# Edits to a minibinder against an oyster C-type lectin domain

The target was a C-type lectin domain-containing protein from Ostreidae.

Target sequence: MACQQLLIFICLTGTVQLCCPDGWRKGKNSCYYIGTSLKTWVEASGICQAFHSELVVINDAEENFLLKKIITNIKGAFSTNFWMDGSDQITEGLWVWASTMETIRYTNWEQGEPNNYIGIAEDCLELYLSNFKWNDIRCTHANHFICEKELTTQDQVGELVGKR

Starting binder: DEAERLMRRVLDLIREAGAPVSEEAVREIVRAIKERDYVAVVRLMTENGLIIALLAHREALQAFKKAMGGRRQLLRAIIEYSALRRQ

Computed backbone of the complex, before any changes:
């Protein structure tokens, strides 16, 4: 259902339904932007912040599976993995979501990850394109990225009235 | 106080790099580090949106780690902050 049709639905029924801005994919409680340009973790974080969002935070297996569905339905766009908000740059070995400084509880690490075989102690979190498991990799590596922002009534109204 | 000097340097470095470091944030963060209130430093840096700017600036990040009393102290502060945030 397109956001313009959803606004008409709200007026006729009085039911509030939440939309995402154009170019963003709707999840359960969030909107996701799938960035195709190849960026370092810091560059990707900055782009998401410019969109008033953060790199994606994956809190449970349902969200991980939803992102898998969203990404696999986008034809021909991807050549590598996706940055997430996770990092242990502040304290090696302690993985946090950088936007909130909350320690990461749910994980979906690839078998044998995280590891330190490449000798770099301070890494960033990527979502594998191949199987949507998680890996640690140098934060200066160039990846696609996923931005996330909350799905709210205020955001929906702002986007529908042409907020830039 | 070396921790205070390091923290002021951190804030100066990220402000020079473009981070939105207000004078109020400086006062609050400097007060917190002077009192060795490391949890408050983590909270204030997070609430003022300064963490990504810190991570983007290698020299500032290294000074921050030193100001916070080293790896173990920083780890405890982050874990405690994370627990409080979830309340």
């Amino acid at each position: 259902m397109a956001c313009q049709q959803l606004l008409i639905f709200i007026c006729l029924t009085g039911t509030v339904q939440l939309c995402c801005p154009d170019g963003w994919r709707k999840g359960k409680n969030s909107c996701y932007y799938i960035g195709t340009s190849l960026k370092t973790w810091v560059e990707a974080s900055g782009i998401c912040q410019a969109f008033h969002s953060e790199l994606v935070v994956i809190n449970d297996a349902e969200e991980n599976f939803l992102l898998k569905k969203i990404i696999t339905n986008i034809k021909g766009a991807f050549s590598t993995n996706f940055w997430m908000d996770g990092s242990d740059q502040i304290t090696e070995g302690l993985w946090v979501w950088a936007s909130t400084m909350e320690t990461i509880r749910y994980t979906n690490w690839e078998q044998g990850e995280p590891n330190n075989y490449i000798g770099i102690a301070e890494d960033c979190l990527e979502l594998y394109l191949s199987n949507f498991k998680w890996n640690d990799i140098r934060c200066t590596h160039a990846n696609h990225f996923i931005c996330e922002k909350e799905l709210t009534t205020q955001d929906q109204v702002g986007e529908l009235v042409g907020k830039r | 106080d070396e921790a205070e000097r390091l923290m002021r340097r951190v804030l100066d470095l990220i402000r020079e790099a473009g981070a939105p470091v207000s004078e109020e944030a400086v006062r609050e963060i400097v007060r917190a580090i002077k009192e060795r209130d490391y949890v408050a430093v983590v909270r204030l840096m997070t609430e003022n949106g300064l963490i990504i700017a810190l991570l983007a600036h290698r020299e500032a990040l290294q000074a921050f780690k030193k100001a916070m009393g080293g790896r173990r102290q920083l780890l405890r502060a982050i874990i405690e902050y994370s627990a409080l945030r979830r309340q």

All structures and outcomes here were computed, and none was measured by experiment.

## 1. L55→S and L74→Y

With L55→S and L74→Y, predicted binding fell far below that of the starting design, which remained the reference. Binder L55 had rested against target W41, Q89 and I90, and binder L74 against the same I90. The variant could not be placed reliably. Disturbing two leucines around one hydrophobic patch was a plausible cause, though their effects could not be separated.

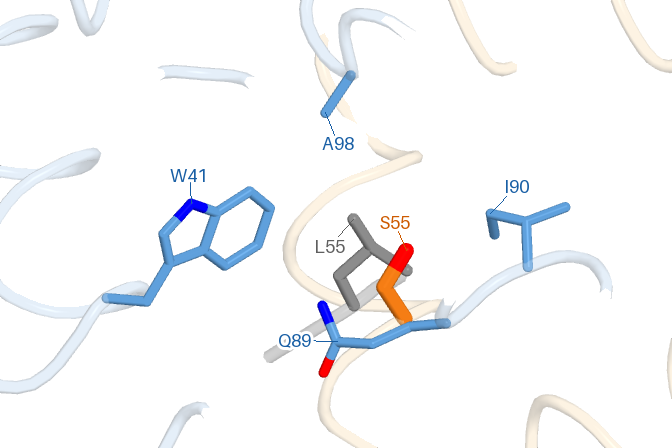
L55→S beside target W41, Q89, I90 and A98, with the old side chain gray, the new one orange and target residues blue. Here and below, any dashes link polar atoms that lie close in one sampled model; the description keeps to bonds found in a majority of the models.

## 2. L55→S and Y81→S

The predicted effect of L55→S and Y81→S on binding was strongly detrimental. The binder adopted a different pose, with S55 hydrogen-bonded to target T103 instead of covering W41, Q89 and I90. Binder Y81 had leaned on target M101, whereas S81 found no consistent partner. Two small polar side chains probably offered too little nonpolar surface to hold the original arrangement.

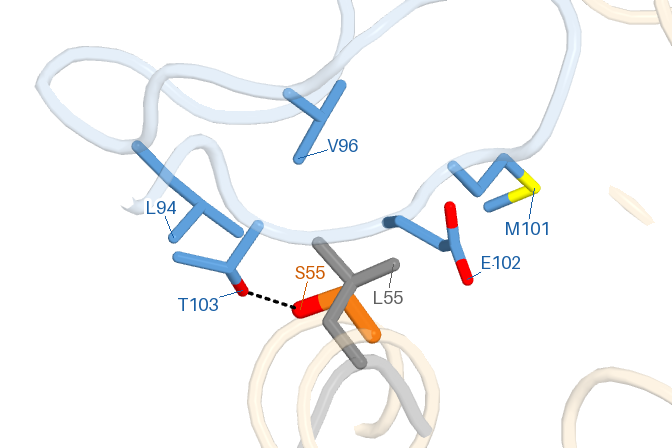
L55→S with the old binder superposed on the new pose, near target L94, V96, M101, E102 and T103.

## 3. L55→W and R71→N

For the L55→W and R71→N variant, computed affinity declined steeply. The tryptophan kept the leucine's partners and also reached target S87, V96 and A98, while binder R58 gained a salt bridge to target E122. However, binder N71 only grazed target T91 and lacked the arginine's hydrogen bond to the E92 backbone. Binder I52, K65 and I79 each lost a contact too, suggesting that the larger ring was accommodated at a cost elsewhere.

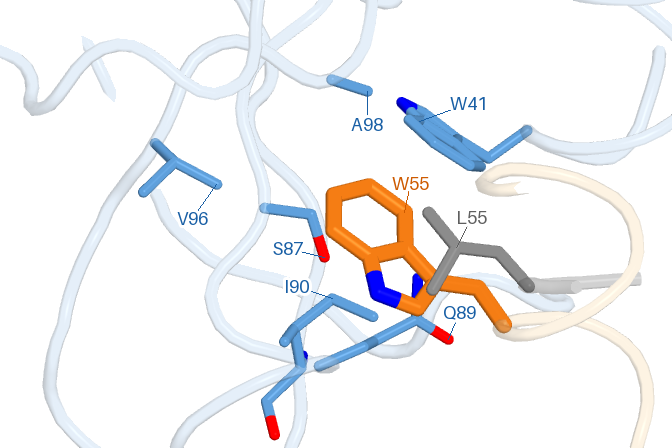
L55→W among target W41, S87, Q89, I90, V96 and A98.

## 4. I79→W and Y81→M

The I79→W and Y81→M variant seemed, in the model, to bind more strongly than the reference, and both edits were carried forward. Binder I79 had sat against target L94, while W79 merely brushed target T103, and binder L75 picked up the L94 contact. Binder M81 met target M101 as the tyrosine had, and binder R85 lost target T100. These contacts did not explain the gain.

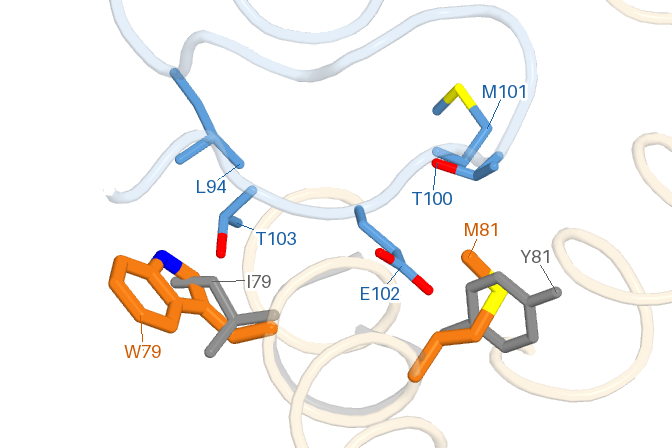
Y81→M and I79→W near target L94, T100, M101, E102 and T103.

## 5. A56→F and R85→N

When A56→F and R85→N were applied, predicted binding dropped sharply. Binder F56 touched the target's V42, as the alanine had. Binder N85 replaced the arginine's packing and salt bridge at target E102 with a hydrogen bond. Binder I52 and R71 also came away from target S45 and T91, respectively. The lost charge pair, crowding against the target helix, or both could have been responsible.

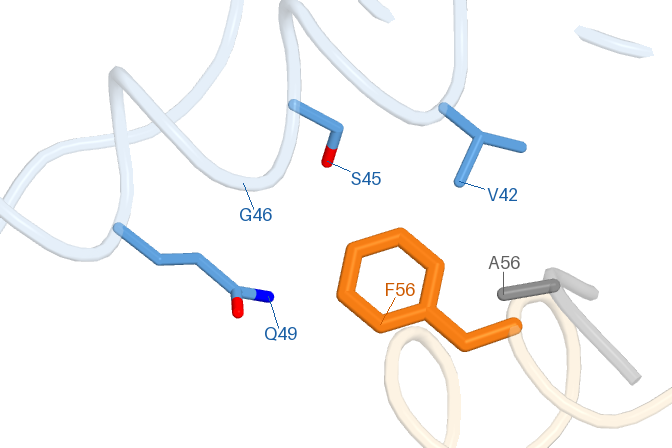
A56→F facing target V42, S45, G46 and Q49.

## 6. V42→G and L74→F

With V42→G and L74→F in the binder, modelled binding was far weaker than for the reference. The binder's V42 had contacted target M101 and its L74 target I90, but the variant gave no dependable pose. Glycine removes side-chain packing and tends to destabilize helices, and the phenylalanine may have been too bulky for the leucine's place.

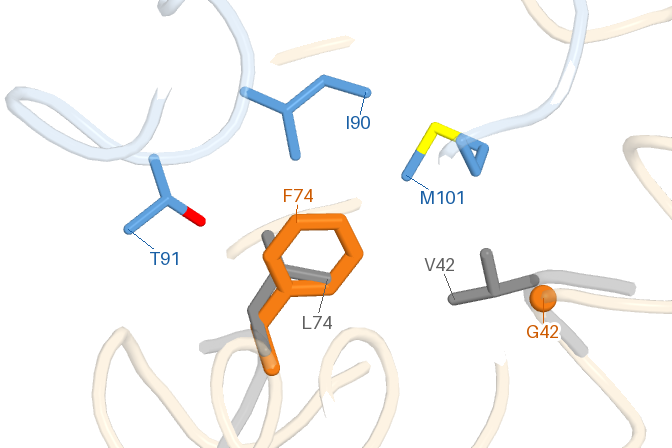
L74→F and V42→G with target I90, T91 and M101.

## 7. T46→H and K65→R

Predicted binding went down with T46→H and K65→R. Binder H46 kept the threonine's contact with target T100, added M101 and hydrogen-bonded to the S99 backbone. Binder K65 had bonded to the target's Q89 backbone and lain along I90. The arginine bonded to both backbones and paired with target E122, but gave up that packing. The added polar contacts may not have repaid the cost of shedding water.

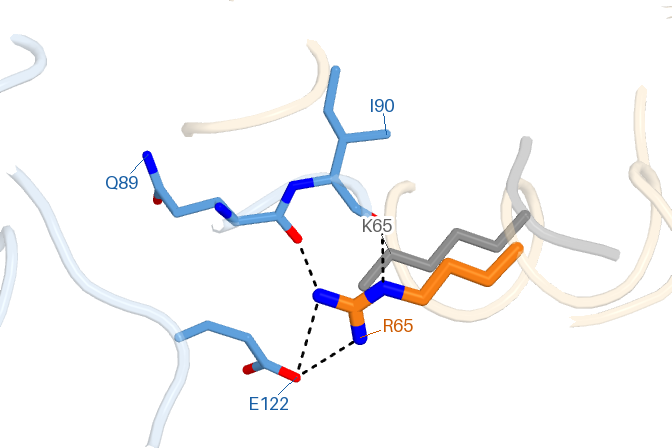
K65→R beside target Q89, I90 and E122.

## 8. A56→F and K65→Y

The computed effect of A56→F and K65→Y on binding was severely detrimental. No credible complex emerged. In the reference, binder A56 fitted against target V42, and binder K65 bonded to the target's Q89 backbone while touching I90. A rigid, neutral tyrosine probably could not imitate the flexible lysine, although F56 may have contributed too.

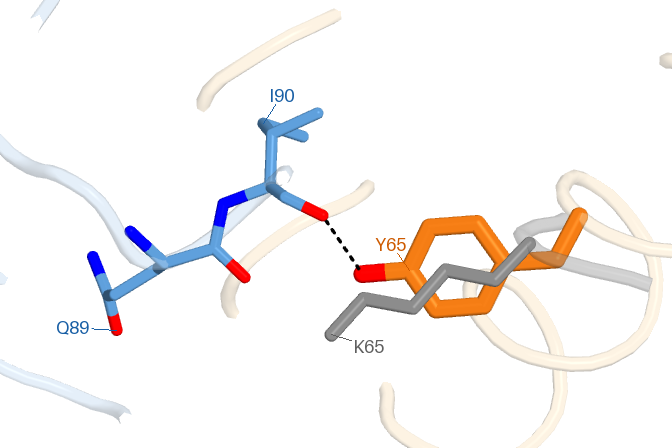
K65→Y near target Q89 and I90.

## 9. I52→M and S82→L

For the I52→M and S82→L variant, predicted affinity declined greatly, and the pose was uncertain. Binder I52 had nestled against target W41, S45 and Q49. Binder S82 had sat close to target E102 and T103, hydrogen-bonding to the T103 backbone. Leucine adds bulk and lacks a hydroxyl, and methionine is more flexible than isoleucine, so either could have spoiled a close fit.

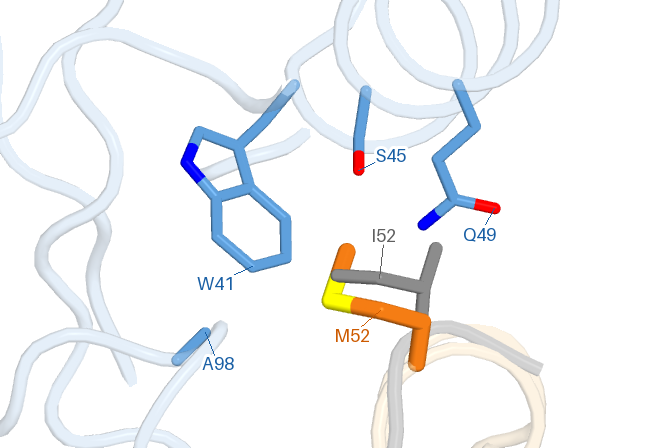
I52→M with target W41, S45, Q49 and A98.

## 10. K65→T and R86→D

The K65→T and R86→D variant was predicted to bind far less strongly than the reference. Binder R86 had lain against target R105 despite their like charges, so an acid might have seemed suitable, yet no reliable pose resulted. Both replacements were shorter, and perhaps could reach neither R105 nor the lysine's target partners, Q89 and I90.

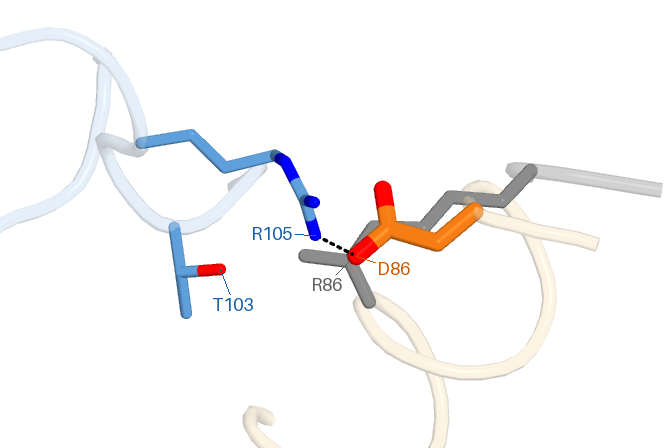
R86→D near target T103 and R105.

## 11. L55→V and A56→F

Once L55→V and A56→F were applied, expected binding fell a long way, and the binder's placement was unresolved. These adjacent binder residues had covered target W41, V42, Q89 and I90. Valine has less reach and suits helices less well than leucine. A56→F had now featured in three large losses, which made it suspect, although it was never tested alone.

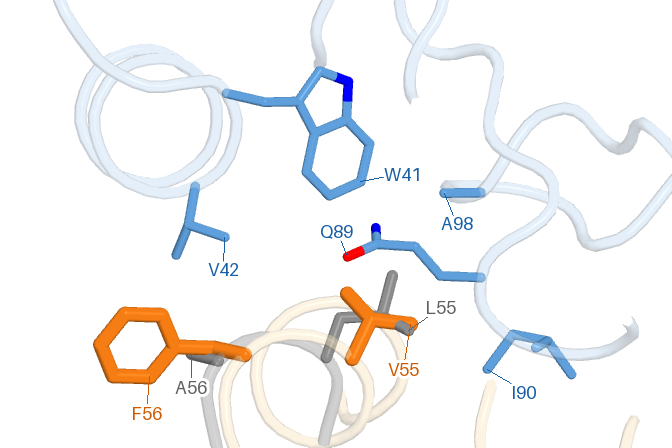
L55→V and A56→F with target W41, V42, Q89, I90 and A98.

## 12. T46→L and L74→N

With T46→L and L74→N in place, predicted binding was much weaker than for the reference. Binder L46 retained target T100 and added M101. Binder N74 touched target T91 instead of the leucine's partner I90, and binder R71 lost its packing with T91. Reduced coverage of I90 may have mattered, but the contacts did not settle which edit was costly.

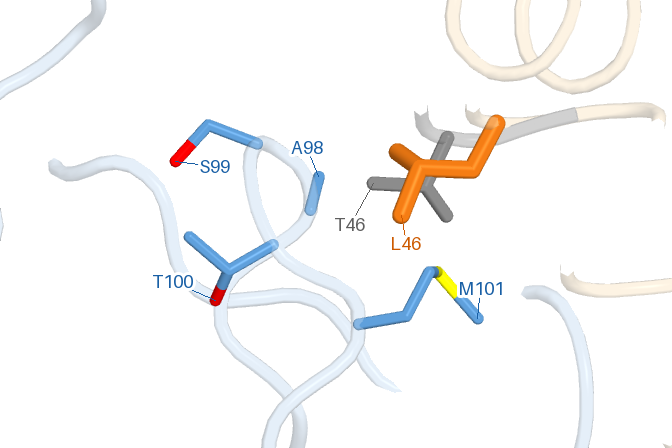
T46→L beside target A98, S99, T100 and M101.

## 13. L75→S and I78→V

Computed binding went up with L75→S and I78→V, and this variant became the reference. Binder S75 only skimmed target T91 and L94, which the leucine had pressed against. Binder V78 kept target L94 but lost I90 and M101, while binder L74 took over T91 packing from R71. Smaller side chains may have let the helix settle against the target loop, though the contacts alone did not account for the improvement.

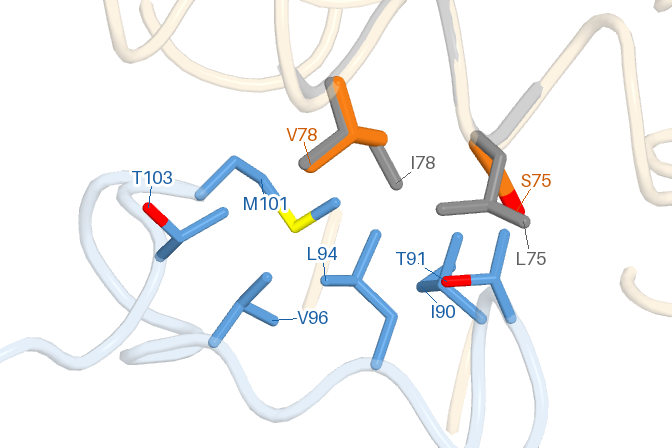
I78→V and L75→S near target I90, T91, L94, V96, M101 and T103.

## 14. I52→N and R86→E

The modelled effect of I52→N and R86→E on binding was highly unfavorable, leaving no trustworthy pose. Asparagine put a polar amide where binder I52 had met target W41, S45 and Q49. Glutamate replaced an arginine that had hydrogen-bonded to target T103 and rested on R105. Both acids tried at binder position 86 thus accompanied large losses, each alongside another edit.

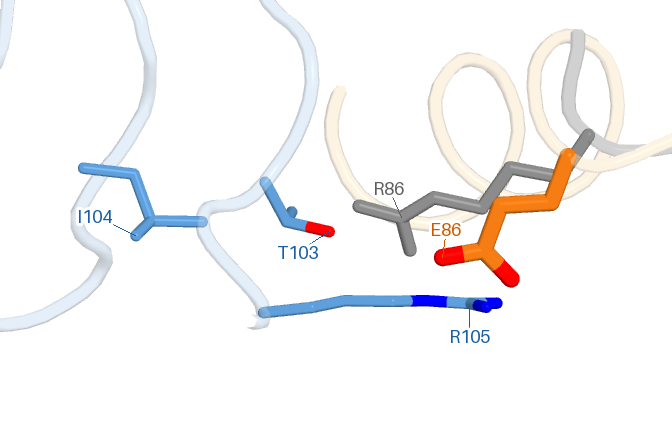
R86→E with the variant superposed on the earlier pose, near target T103, I104 and R105.

## 15. L74→S and M81→Y

For the L74→S and M81→Y variant, predicted affinity improved, and both edits were kept. Binder S74 exchanged the leucine's packing against target I90 and T91 for a hydrogen bond to T91. Binder F64 now met I90, perhaps providing compensation that the N74 variant had lacked. The restored binder Y81 contacted target M101 as the methionine had, while binder R85 regained target T100 and binder I52 lost target S45. Neither edit could be credited alone.

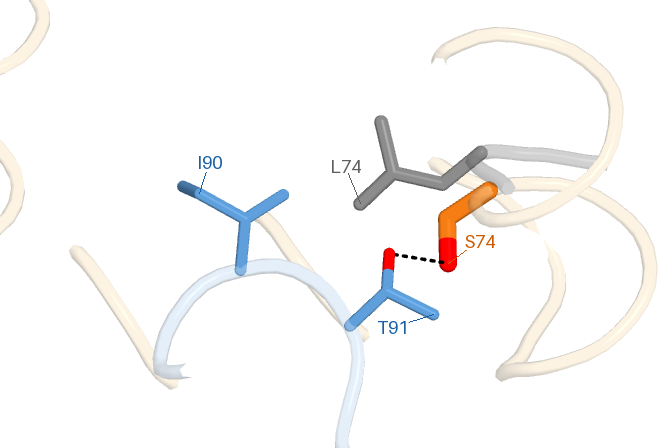
L74→S beside target I90 and T91.

## The best design and what the target favored

Variant 15 was the best overall, with a confidently modelled interface and far better predicted binding than the start. It carried L74→S, L75→S, I78→V and I79→W.

Final binder: DEAERLMRRVLDLIREAGAPVSEEAVREIVRAIKERDYVAVVRLMTENGLIIALLAHREALQAFKKAMGGRRQSSRAVWEYSALRRQ

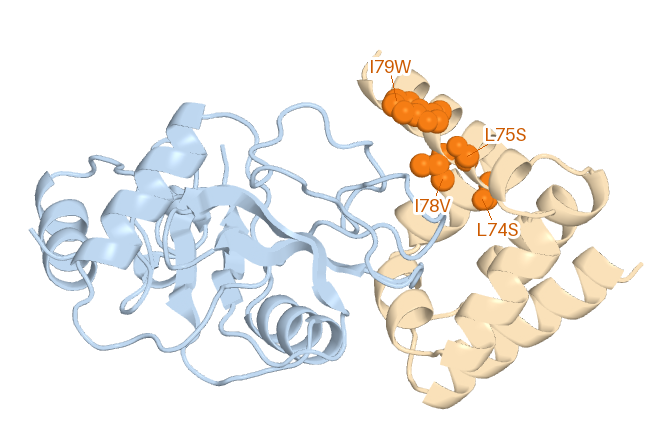
The final complex, with the target pale blue, the binder pale orange and side chains that differ from the start as orange spheres.

The predictions favored nonpolar coverage of two target regions. Binder I52, L55, A56 and F64 covered the surface formed by target W41, V42 and I90, while binder V42, T46, I51, V78 and Y81 surrounded target M101. Polar contacts flanked these regions: binder K65 with the target's Q89 backbone and E122, binder R71 with the target's E92 backbone, binder R85 with target E102, and binder S82 and R86 with target T103. Facing the target loop from T91 to L94, the preferred combination was small residues at binder positions 74, 75 and 78, with tryptophan at 79.

Since all edits came in pairs, preferences at single binder positions remained inferences. The predictions favored keeping isoleucine at 52, leucine at 55, small side chains at 56 and 82, lysine at 65 and arginines at 71, 85 and 86. They argued against glycine at 42, larger residues at 46, aromatic rings at 56 or 74, and acids at 86, and they did not reward extra contacts for their own sake.